A binding site that mixes charged side chains with aromatic and aliphatic ones poses a double problem: a binder must cover the nonpolar surfaces while compensating any polar groups it takes away from water. The target here, a B30.2/SPRY domain-containing protein from Percomorphaceae, presents such a site on its strands and loops, and the binder is a helical miniprotein of 91 residues.

Target sequence: MSFFYVHVSLCLCFQDEFRYVSSFRLDHGGEQRLKPGLRKYSRDLKLDTNSVHRKLKLSDNNRRVTAVTEEQPYPDHPERFEYWLQLLCTNGLTGRCYWEVEWSGEVHVSVTYRGVTGRGGSNDSRFGVNGQSWSLRCSNAGQYSVCHDNRRTDLASSSSSSVSNRAAVYVDCPAGTLSFYRVSSDTLIHLHTFNTTFTEPLYPGFWLLSYGSSVSLCSL

Starting binder sequence: QLSEIEKLKKALLALKKQLKTIKKEKKEAKKNKKKGKDDNNKLFFLDDDIKQLKFQMKSLTDKAKKQPPENAKFIKETLKKMFKEIKKLEN

The two are predicted to dock like this:
């Protein structure tokens, strides 16, 4: 009777939350304990050949992008970034999604609505400086910042001597949360969480700031 | 060869325009800050603009080095001046 309230298998309407009280799989530990639970939301992503700036070279079956000085012979496309050295992934994401990237140099690891695609040099097409995009700014010096809506918040430095240049992103679209982590020895270290309301599908995206910067989508 | 050097000169002009715009925006943002207007967000993101401009200038430098020295001298000298201007902006 009262124990059915805590029953993990009982089903209640709506939102069935009450039927599955104990099946609310909330990992209540710190950020370190959430990593195994988040990888079940992994998505197989691909870099979008139509949005990529011509000074960004795709490789590894469209899973790696590198900032190069020689323009690539990509055709014109309405969605191609022509000013900011940016690209998107092809997948519009809804629900709960998780991915990891290996980065190098100076990059933004971003999530955005599709409307930021474009050819011009306005802030409306630039990740992190508008209300339609969110970024983790990463640097080889171990400096991290988050950017959204033309606001930049510097994060505490972490020692880079014992960590890889690997970042993780988790989005819960229904809940309106977007979380950034760095990955060290298969452990997630939380960097920042944005709380908002998402009204459109979300696209992973990247902005490469310096020559030789790179991003690789990790296989999970 | 002449077509290639003309492409490089056009790219140089585009980069000079970008530098001029960044200088203007940074000067305006500093003026607004002195007047008590909050333009800090603009100043934060101008650093990323500068990094991207420097990348494009490196790309043009590398292309100019592949040209005969007499054809590329103006381009190389102009880029050197632009790098000095950027160094002042970063201070």
């Amino acid at each position: 009777m009262s124990f059915f309230y805590v029953h993990v298998s009982l089903c209640l309407c709506f939102q069935d939350e009450f039927r599955y009280v104990s099946s609310f799989r909330l990992d209540h530990g710190g950020e370190q304990r959430l990593k195994p639970g988040l990888r079940k939301y992994s998505r197989d992503l691909k870099l979008d050949t139509n949005s990529v700036h011509r000074k960004l070279k795709l490789s590894d079956n469209n899973r790696r992008v590198t900032a190069v000085t020689e323009e690539q012979p990509y055709p014109d496309h309405p969605e191609r970034f022509e000013y900011w050295l940016q690209l998107l992934c092809t997948n519009g994401l809804t629900g709960r999604c998780y991915w990891e990237v290996e980065w190098s140099g100076e990059v933004h690891v971003s999530v955005t609505y599709r409307g930021v695609t474009g050819r011009g040099g306005s802030n409306d097409s630039r990740f992190g400086v508008n209300g339609q995009s969110w970024s983790l700014r990463c640097s080889n010096a171990g400096q991290y910042s988050v950017c959204h809506d033309n606001r930049r918040t510097d994060l505490a430095s972490s020692s880079s001597s014992s960590v890889s240049n690997r970042a993780a992103v988790y989005v819960d679209c229904p809940a309106g949360t977007l979380s950034f982590y760095r990955v060290s020895s298969d452990t997630l270290i939380h960097l920042h969480t944005f709380n908002t309301t998402f009204t459109e599908p979300l696209y992973p995206g990247f902005w490469l700031l310096s020559y030789g910067s790179s991003v690789s989508l990790c296989s999970l | 060869q002449l077509s290639e050097i003309e492409k490089l000169k056009k790219a140089l002009l585009a980069l000079k325009k970008q530098l001029k715009t960044i200088k203007k925006e940074k000067k305006e943002a500093k003026k607004n800050k002195k007047k008590g207007k909050d333009d800090n967000n603009k100043l934060f993101f101008l650093d990323d603009d500068i990094k991207q401009l420097k990348f494009q200038m490196k790309s043009l430098t590398d292309k100019a080095k592949k040209q005969p020295p007499e054809n590329a001298k103006f381009i190389k000298e102009t880029l050197k001046k632009m790098f000095k201007e950027i160094k002042k902006l970063e201070n």

The starting binder meets the target mostly through its second helix. Phe44 and Phe45 lie near the target's Arg152 and Val129 respectively, and Asp48, Asp49 and Lys51 form salt bridges. Farther along, Gln52, Phe55, Lys58 and Ser59 face target loops. Each trial edits the binder and is compared with the parent sequence, the best design up to that point. All structures and binding effects described here come from computation, not from measurement.

Trial 1 combines p.Phe45Ala and p.Phe55Val, and predicted binding is greatly reduced. In the parent, Phe45 rests against the target's Val129, Cys147, Asn150 and Arg151, while Phe55 covers target residues Ala67, Val68, Thr69, Leu85 and Tyr211. The variant has no reliable bound structure. Removing both rings probably sacrifices much nonpolar contact, but the share of each is unknown.

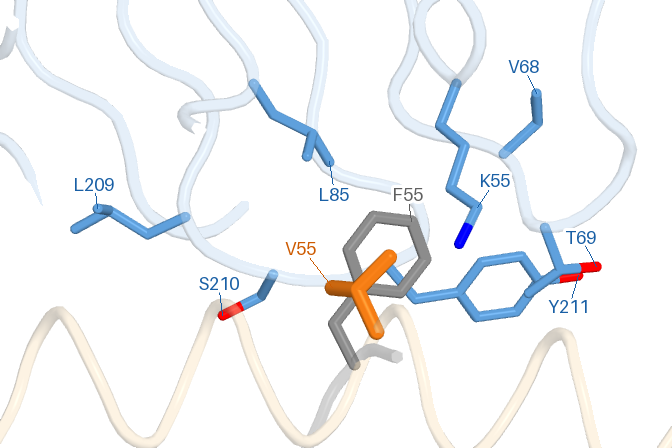
The p.Phe55Val edit near target Val68, Leu85 and Tyr211, with the old side chain gray, the new one orange and target residues blue. In every panel, a dashed line is a polar contact in that particular model; the text counts only contacts that most of the models share.

Trial 2 introduces p.Phe45Gln and p.Asp62Thr. Predicted binding is weaker. Gln45 hydrogen-bonds to the target's Asn123 and touches Arg126 and Val129, but gives up the ring's contacts with Cys147, Asn150 and Arg151. Binder position 62 only grazes target Thr69 before and after, so the lost packing at 45 is the likelier cause.

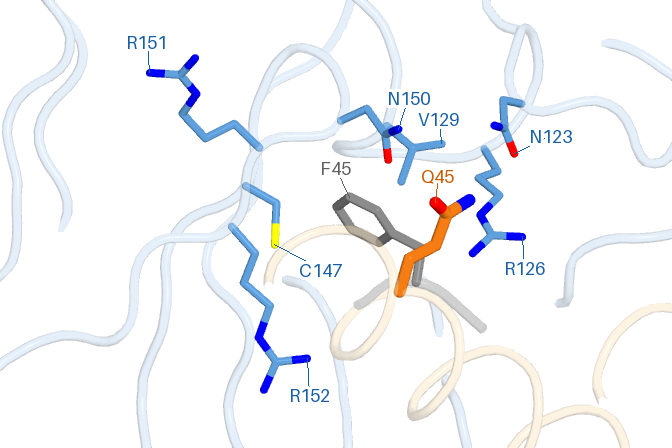
The p.Phe45Gln edit with target Asn123, Arg126, Val129 and Cys147.

In trial 3, p.Asp48Val alone leaves predicted binding much weaker. The parent's Asp48 forms a salt bridge with target Arg137 and a hydrogen bond with His108, while lying against Trp207 and Leu209. Valine can offer neither polar interaction, which plausibly explains why the variant cannot be placed on the target with confidence.

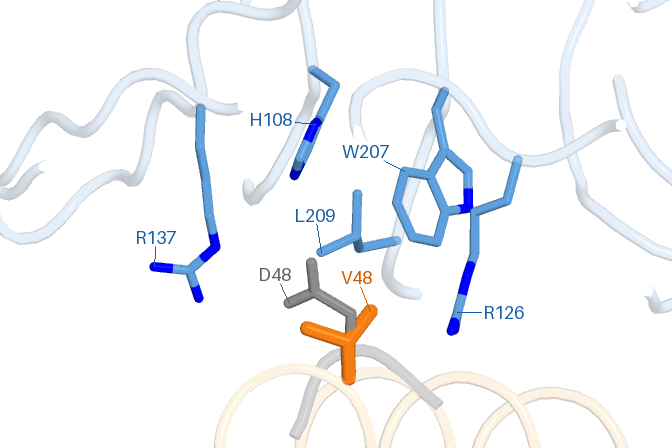
The p.Asp48Val edit with target His108, Arg137 and Trp207.

Trial 4 makes the edit p.Phe55Pro, with a large reduction in predicted binding. No dependable complex emerges. Proline removes the ring that spans the target's Val68, Leu85 and Tyr211, and it lacks the backbone NH needed within a helix, so both lost packing and helix distortion may contribute.

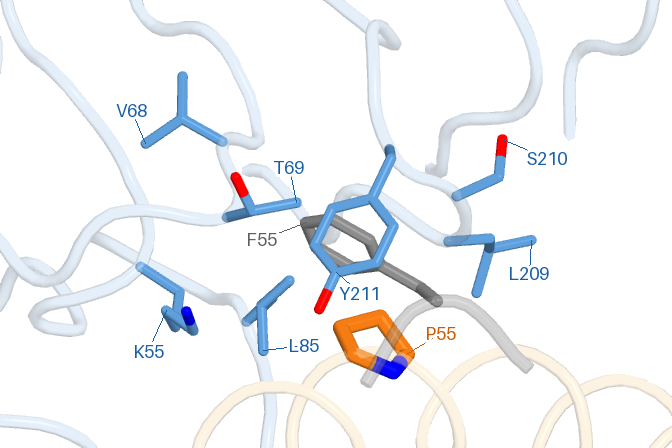
The p.Phe55Pro edit with target Val68, Thr69, Leu85 and Tyr211.

Trial 5 pairs p.Ser59Asn with p.Lys63Glu, and predicted binding is far weaker. The parent's Ser59 sits against target Thr69 and hydrogen-bonds to its backbone, whereas Lys63 hardly reaches that residue. Asparagine may be too bulky for so close an approach, or the charge reversal may be unfavorable. With no trustworthy bound structure, the cause remains open.

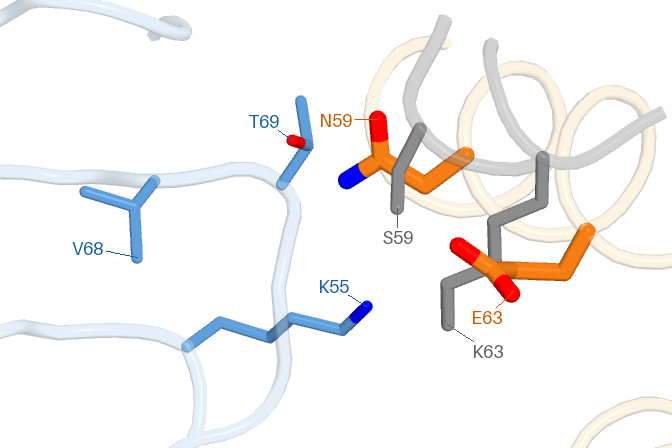
The p.Ser59Asn and p.Lys63Glu edits with target Lys55, Val68 and Thr69.

With p.Phe55Leu and p.Lys58Tyr, trial 6 has reduced predicted binding. Leu55 touches the target's Leu85, Ser210 and Tyr211 but does not reach Ala67, Val68 or Thr69. Tyr58 loses the lysine's contact with target Tyr211 and only brushes Thr69. Both edits thin the packing in this region, and either could be responsible.

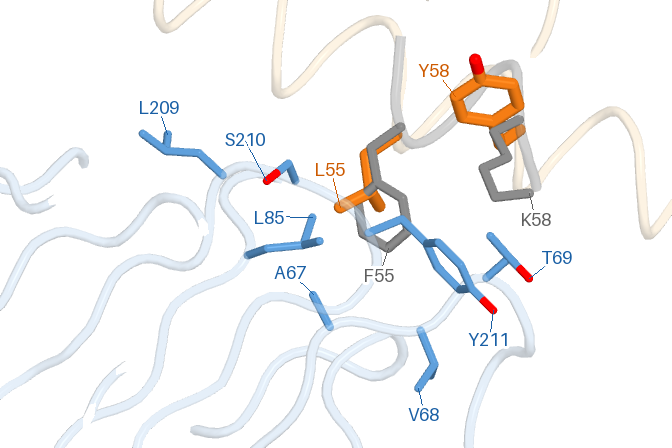
The p.Phe55Leu and p.Lys58Tyr edits with target Ala67, Val68, Leu85 and Tyr211.

Trial 7 tests p.Lys58Arg, and predicted binding is essentially unchanged. Arginine keeps the contact with target Tyr211 and adds one with Thr69. The two long, positively charged side chains appear interchangeable here, and the parent retains lysine.

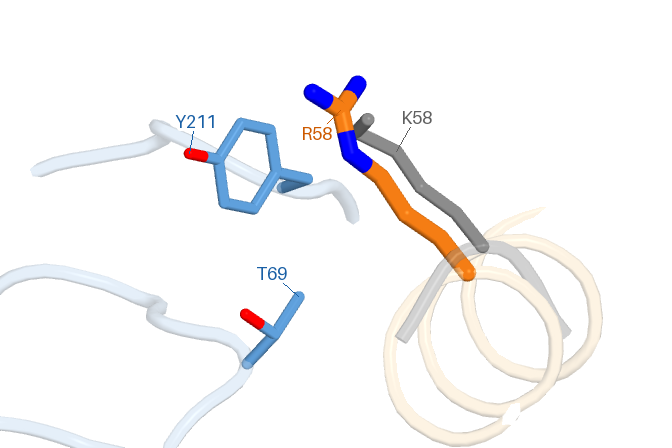
The p.Lys58Arg edit with target Thr69 and Tyr211.

The edit in trial 8 is p.Asp62Asn. Predicted binding stays about the same. Asn62 hydrogen-bonds to target Thr69, which the aspartate scarcely touches. A hydrogen bond at the edge of an interface competes with water and may bring little net gain. The edit is not kept.

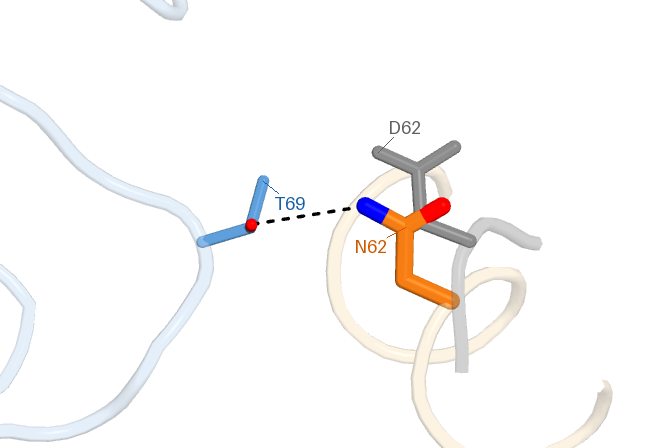
The p.Asp62Asn edit beside target Thr69.

In trial 9, p.Phe44Trp leaves predicted binding largely unchanged. Like phenylalanine, tryptophan lies against target Arg152, and its backbone now hydrogen-bonds to that residue. Elsewhere, binder Gln52 loses its hydrogen bond to the backbone of target Leu85. The larger ring finds no new partner, and the parent stands.

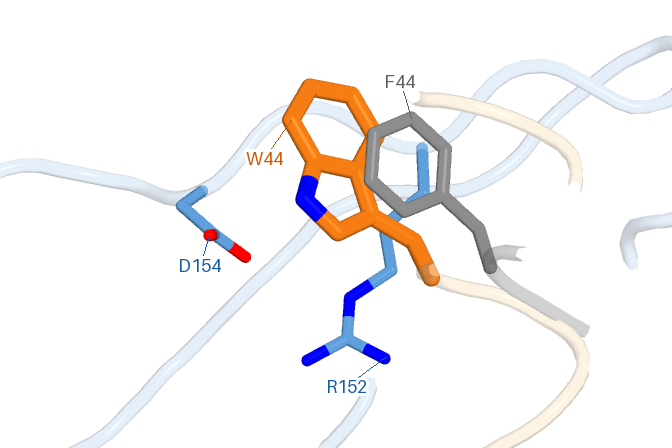
The p.Phe44Trp edit with target Arg152 and Asp154.

Trial 10 introduces p.Gln52His, and predicted binding is improved. Gln52 hydrogen-bonds to target Trp207 and the backbones of Tyr83 and Leu85. His52 gives up these bonds and rests against the target's Tyr83 and Trp84. Meanwhile, binder Phe55 gains contact with target Lys55, and binder Gln18 loses its packing against Tyr83. The flat imidazole may suit its aromatic neighbors well enough to outweigh the lost bonds, although the contacts alone do not establish this. The variant becomes the parent sequence.

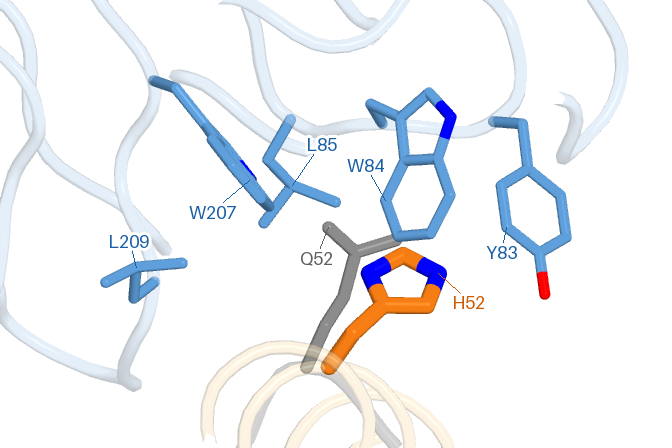
The p.Gln52His edit with target Tyr83, Trp84, Leu85 and Trp207.

Trial 11 combines p.Asp38Glu and p.Phe45Leu, with little change in predicted binding. Binder position 38 lies in a loop and makes no lasting target contact in either form. Leu45 keeps target Val129, trades Cys147 and Asn150 for Arg126, and hydrogen-bonds to that arginine through its backbone. Binder Asn41 now touches target Asn150. A sizable aliphatic side chain seems able to replace the ring, but neither edit is adopted.

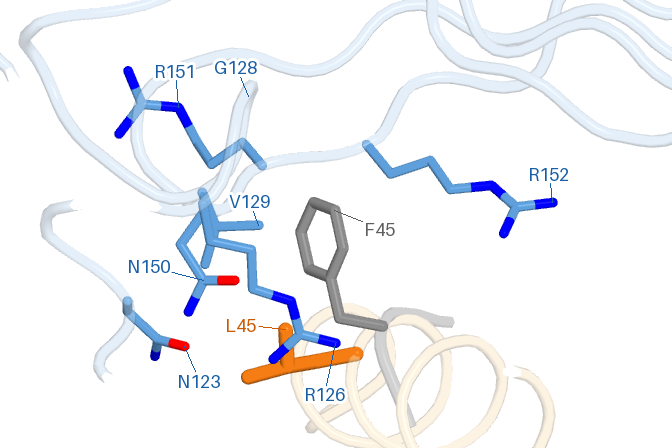
The p.Phe45Leu edit with target Arg126, Val129 and Asn150.

For trial 12, the edits are p.Phe45Tyr and p.Asp48Pro, and predicted binding is weaker. Tyr45 remains against target Val129 and hydrogen-bonds to Asn150. Pro48 still touches target Trp207 but loses His108, Arg137 and Leu209. Binder Asp47 takes up a salt bridge with Arg137, perhaps in partial compensation. Given trial 3 and proline's poor fit in helices, position 48 is the likelier source of the loss.

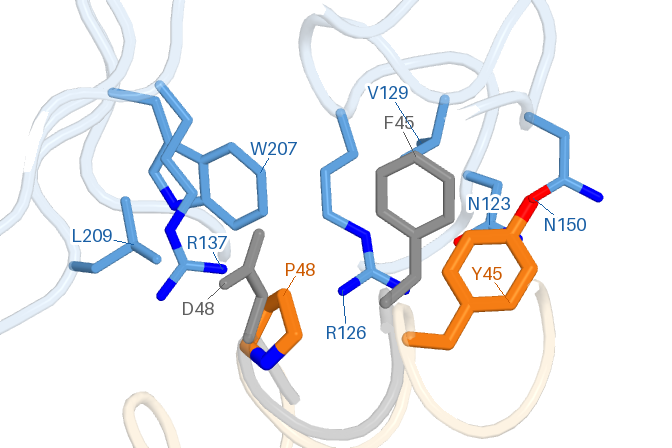
The p.Phe45Tyr and p.Asp48Pro edits with target Val129, Arg137, Asn150 and Trp207.

Trial 13 brings together p.Phe44Tyr and p.Phe45Val. Predicted binding is reduced. Tyr44 keeps target Arg152 and adds a hydrogen bond to Asp154, but Val45 makes only glancing contact with the target's Arg126, Val129 and Asn150. Valine is probably too short for the surface that phenylalanine or leucine can reach.

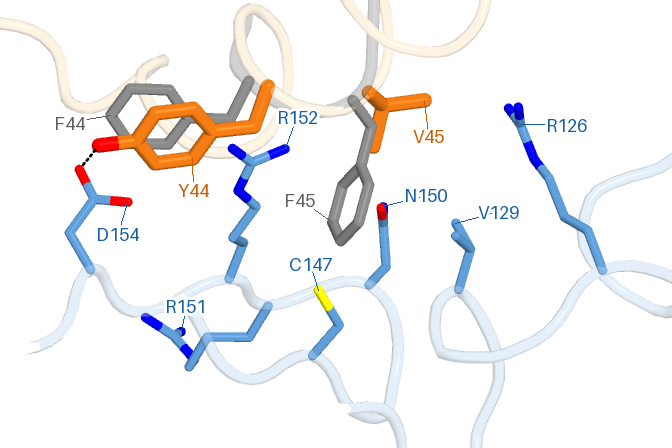
The p.Phe45Val and p.Phe44Tyr edits with target Val129, Asn150, Arg152 and Asp154.

In trial 14, p.Phe44Arg and p.Phe45Tyr leave predicted binding about level with the parent's. Arg44 stays against target Arg152 and forms a salt bridge with Asp154. Tyr45 touches the target's Val129, Asn150 and Arg152 and hydrogen-bonds to the backbone of Gly128. Binder Asp48 also gains a salt bridge with Arg152. The cost of removing water from these polar groups may cancel their benefit, and the pair is not carried forward.

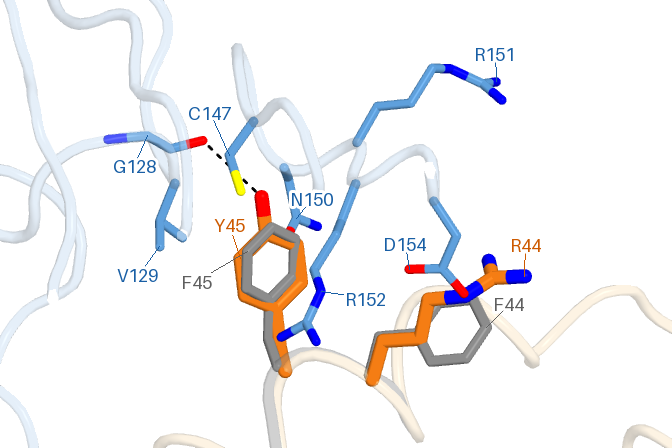
The p.Phe45Tyr and p.Phe44Arg edits with target Gly128, Val129, Arg152 and Asp154.

Trial 15 pairs p.Phe44Val with p.Ser59Ala, and predicted binding is stronger. Val44 preserves the contact with target Arg152 and adds a backbone hydrogen bond to it. Ala59 still sits against target Thr69, without the hydrogen bond that this parent's serine makes to target Lys55. Binder Asp47 gains salt bridges with the target's Arg137 and Arg152, while binder Asn41 loses its contacts with Arg151 and Arg152. The smaller residue at 44 may let Asp47 approach the arginines, and alanine favors helix formation, but neither edit is tested alone. Both enter the parent sequence.

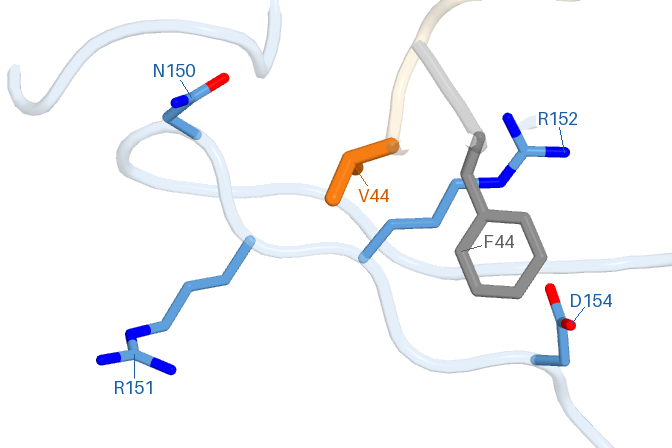
The p.Phe44Val edit with target Arg151, Arg152 and Asp154.

Trial 16 applies p.Asn41Ile and p.Phe45Val, and predicted binding is greatly reduced. The binder settles in a different position. Ile41 touches target Tyr83, whereas Asn41 only skims Asn150. Val45 lies against target Leu209, having left Val129, Cys147, Asn150 and Arg152. Shortening residue 45 may remove an anchor, consistent with trial 13, though the new nonpolar group at 41 could also encourage the shift.

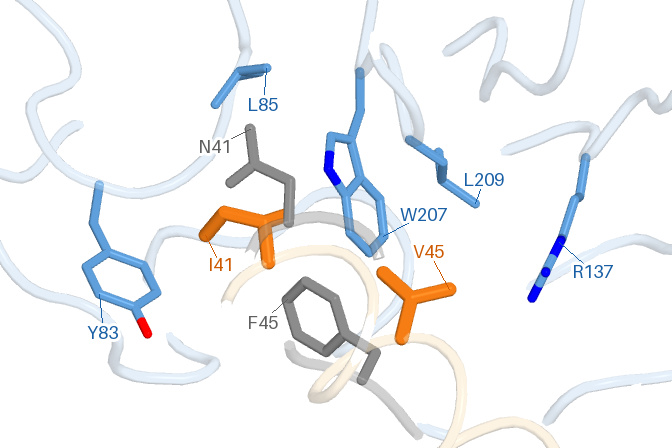
The p.Phe45Val and p.Asn41Ile edits with target Tyr83, Trp207 and Leu209, the old binder overlaid on the new pose.

Trial 17 combines p.Phe55Tyr and p.Asp62Ser. Predicted binding is much weaker. Tyr55 retains most of the ring's packing and hydrogen-bonds to the backbones of target Lys55 and Val68, but no longer rests against Lys55 or Thr69. Ser62 loses the hydrogen bond that Asp62 makes to target Thr69 in this parent. The added hydroxyl may displace the ring, but these modest contact changes do not readily explain so large a loss.

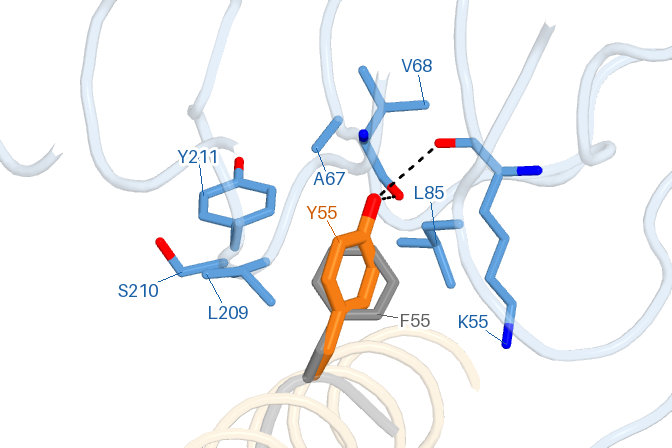
The p.Phe55Tyr edit with target Lys55, Val68, Leu85 and Tyr211.

The best design overall is that of trial 15, carrying p.Phe44Val, p.Gln52His and p.Ser59Ala. Its predicted binding is much stronger than that of the starting binder, and its interface is modelled with confidence.

Final binder sequence: QLSEIEKLKKALLALKKQLKTIKKEKKEAKKNKKKGKDDNNKLVFLDDDIKHLKFQMKALTDKAKKQPPENAKFIKETLKKMFKEIKKLEN

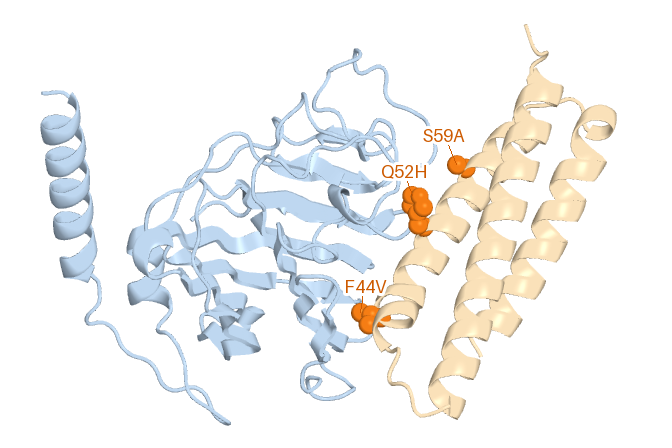
The final complex, with the target pale blue, the binder pale orange and side chains that differ from the start shown as orange spheres.

The predictions favor a helix with nonpolar anchors on either side of a charged center. Binder position 45 needs a large, mostly nonpolar side chain against target Val129: phenylalanine serves, and leucine or tyrosine appears tolerable. Position 55 favors phenylalanine, spanning the target's Ala67, Val68, Leu85 and Tyr211. Between them, Asp48 meets target His108 and Arg137, with Asp47 also pairing with Arg137 and Arg152. Binder Asp49 and Lys51 form salt bridges with target Arg126 and Glu106 respectively, though neither is varied here.

Histidine is preferred to glutamine at binder position 52, beside target Tyr83 and Trp84. Position 44 accepts varied side chains and needs no ring, position 58 accepts lysine or arginine, and a small residue appears to suit 59. The predictions argue against proline in the binding helix, loss of the carboxylate at 48, short or strongly polar side chains at 45, and replacement of Phe55, although much of this evidence comes from paired edits. They also show that an added hydrogen bond or salt bridge does not by itself ensure stronger predicted binding.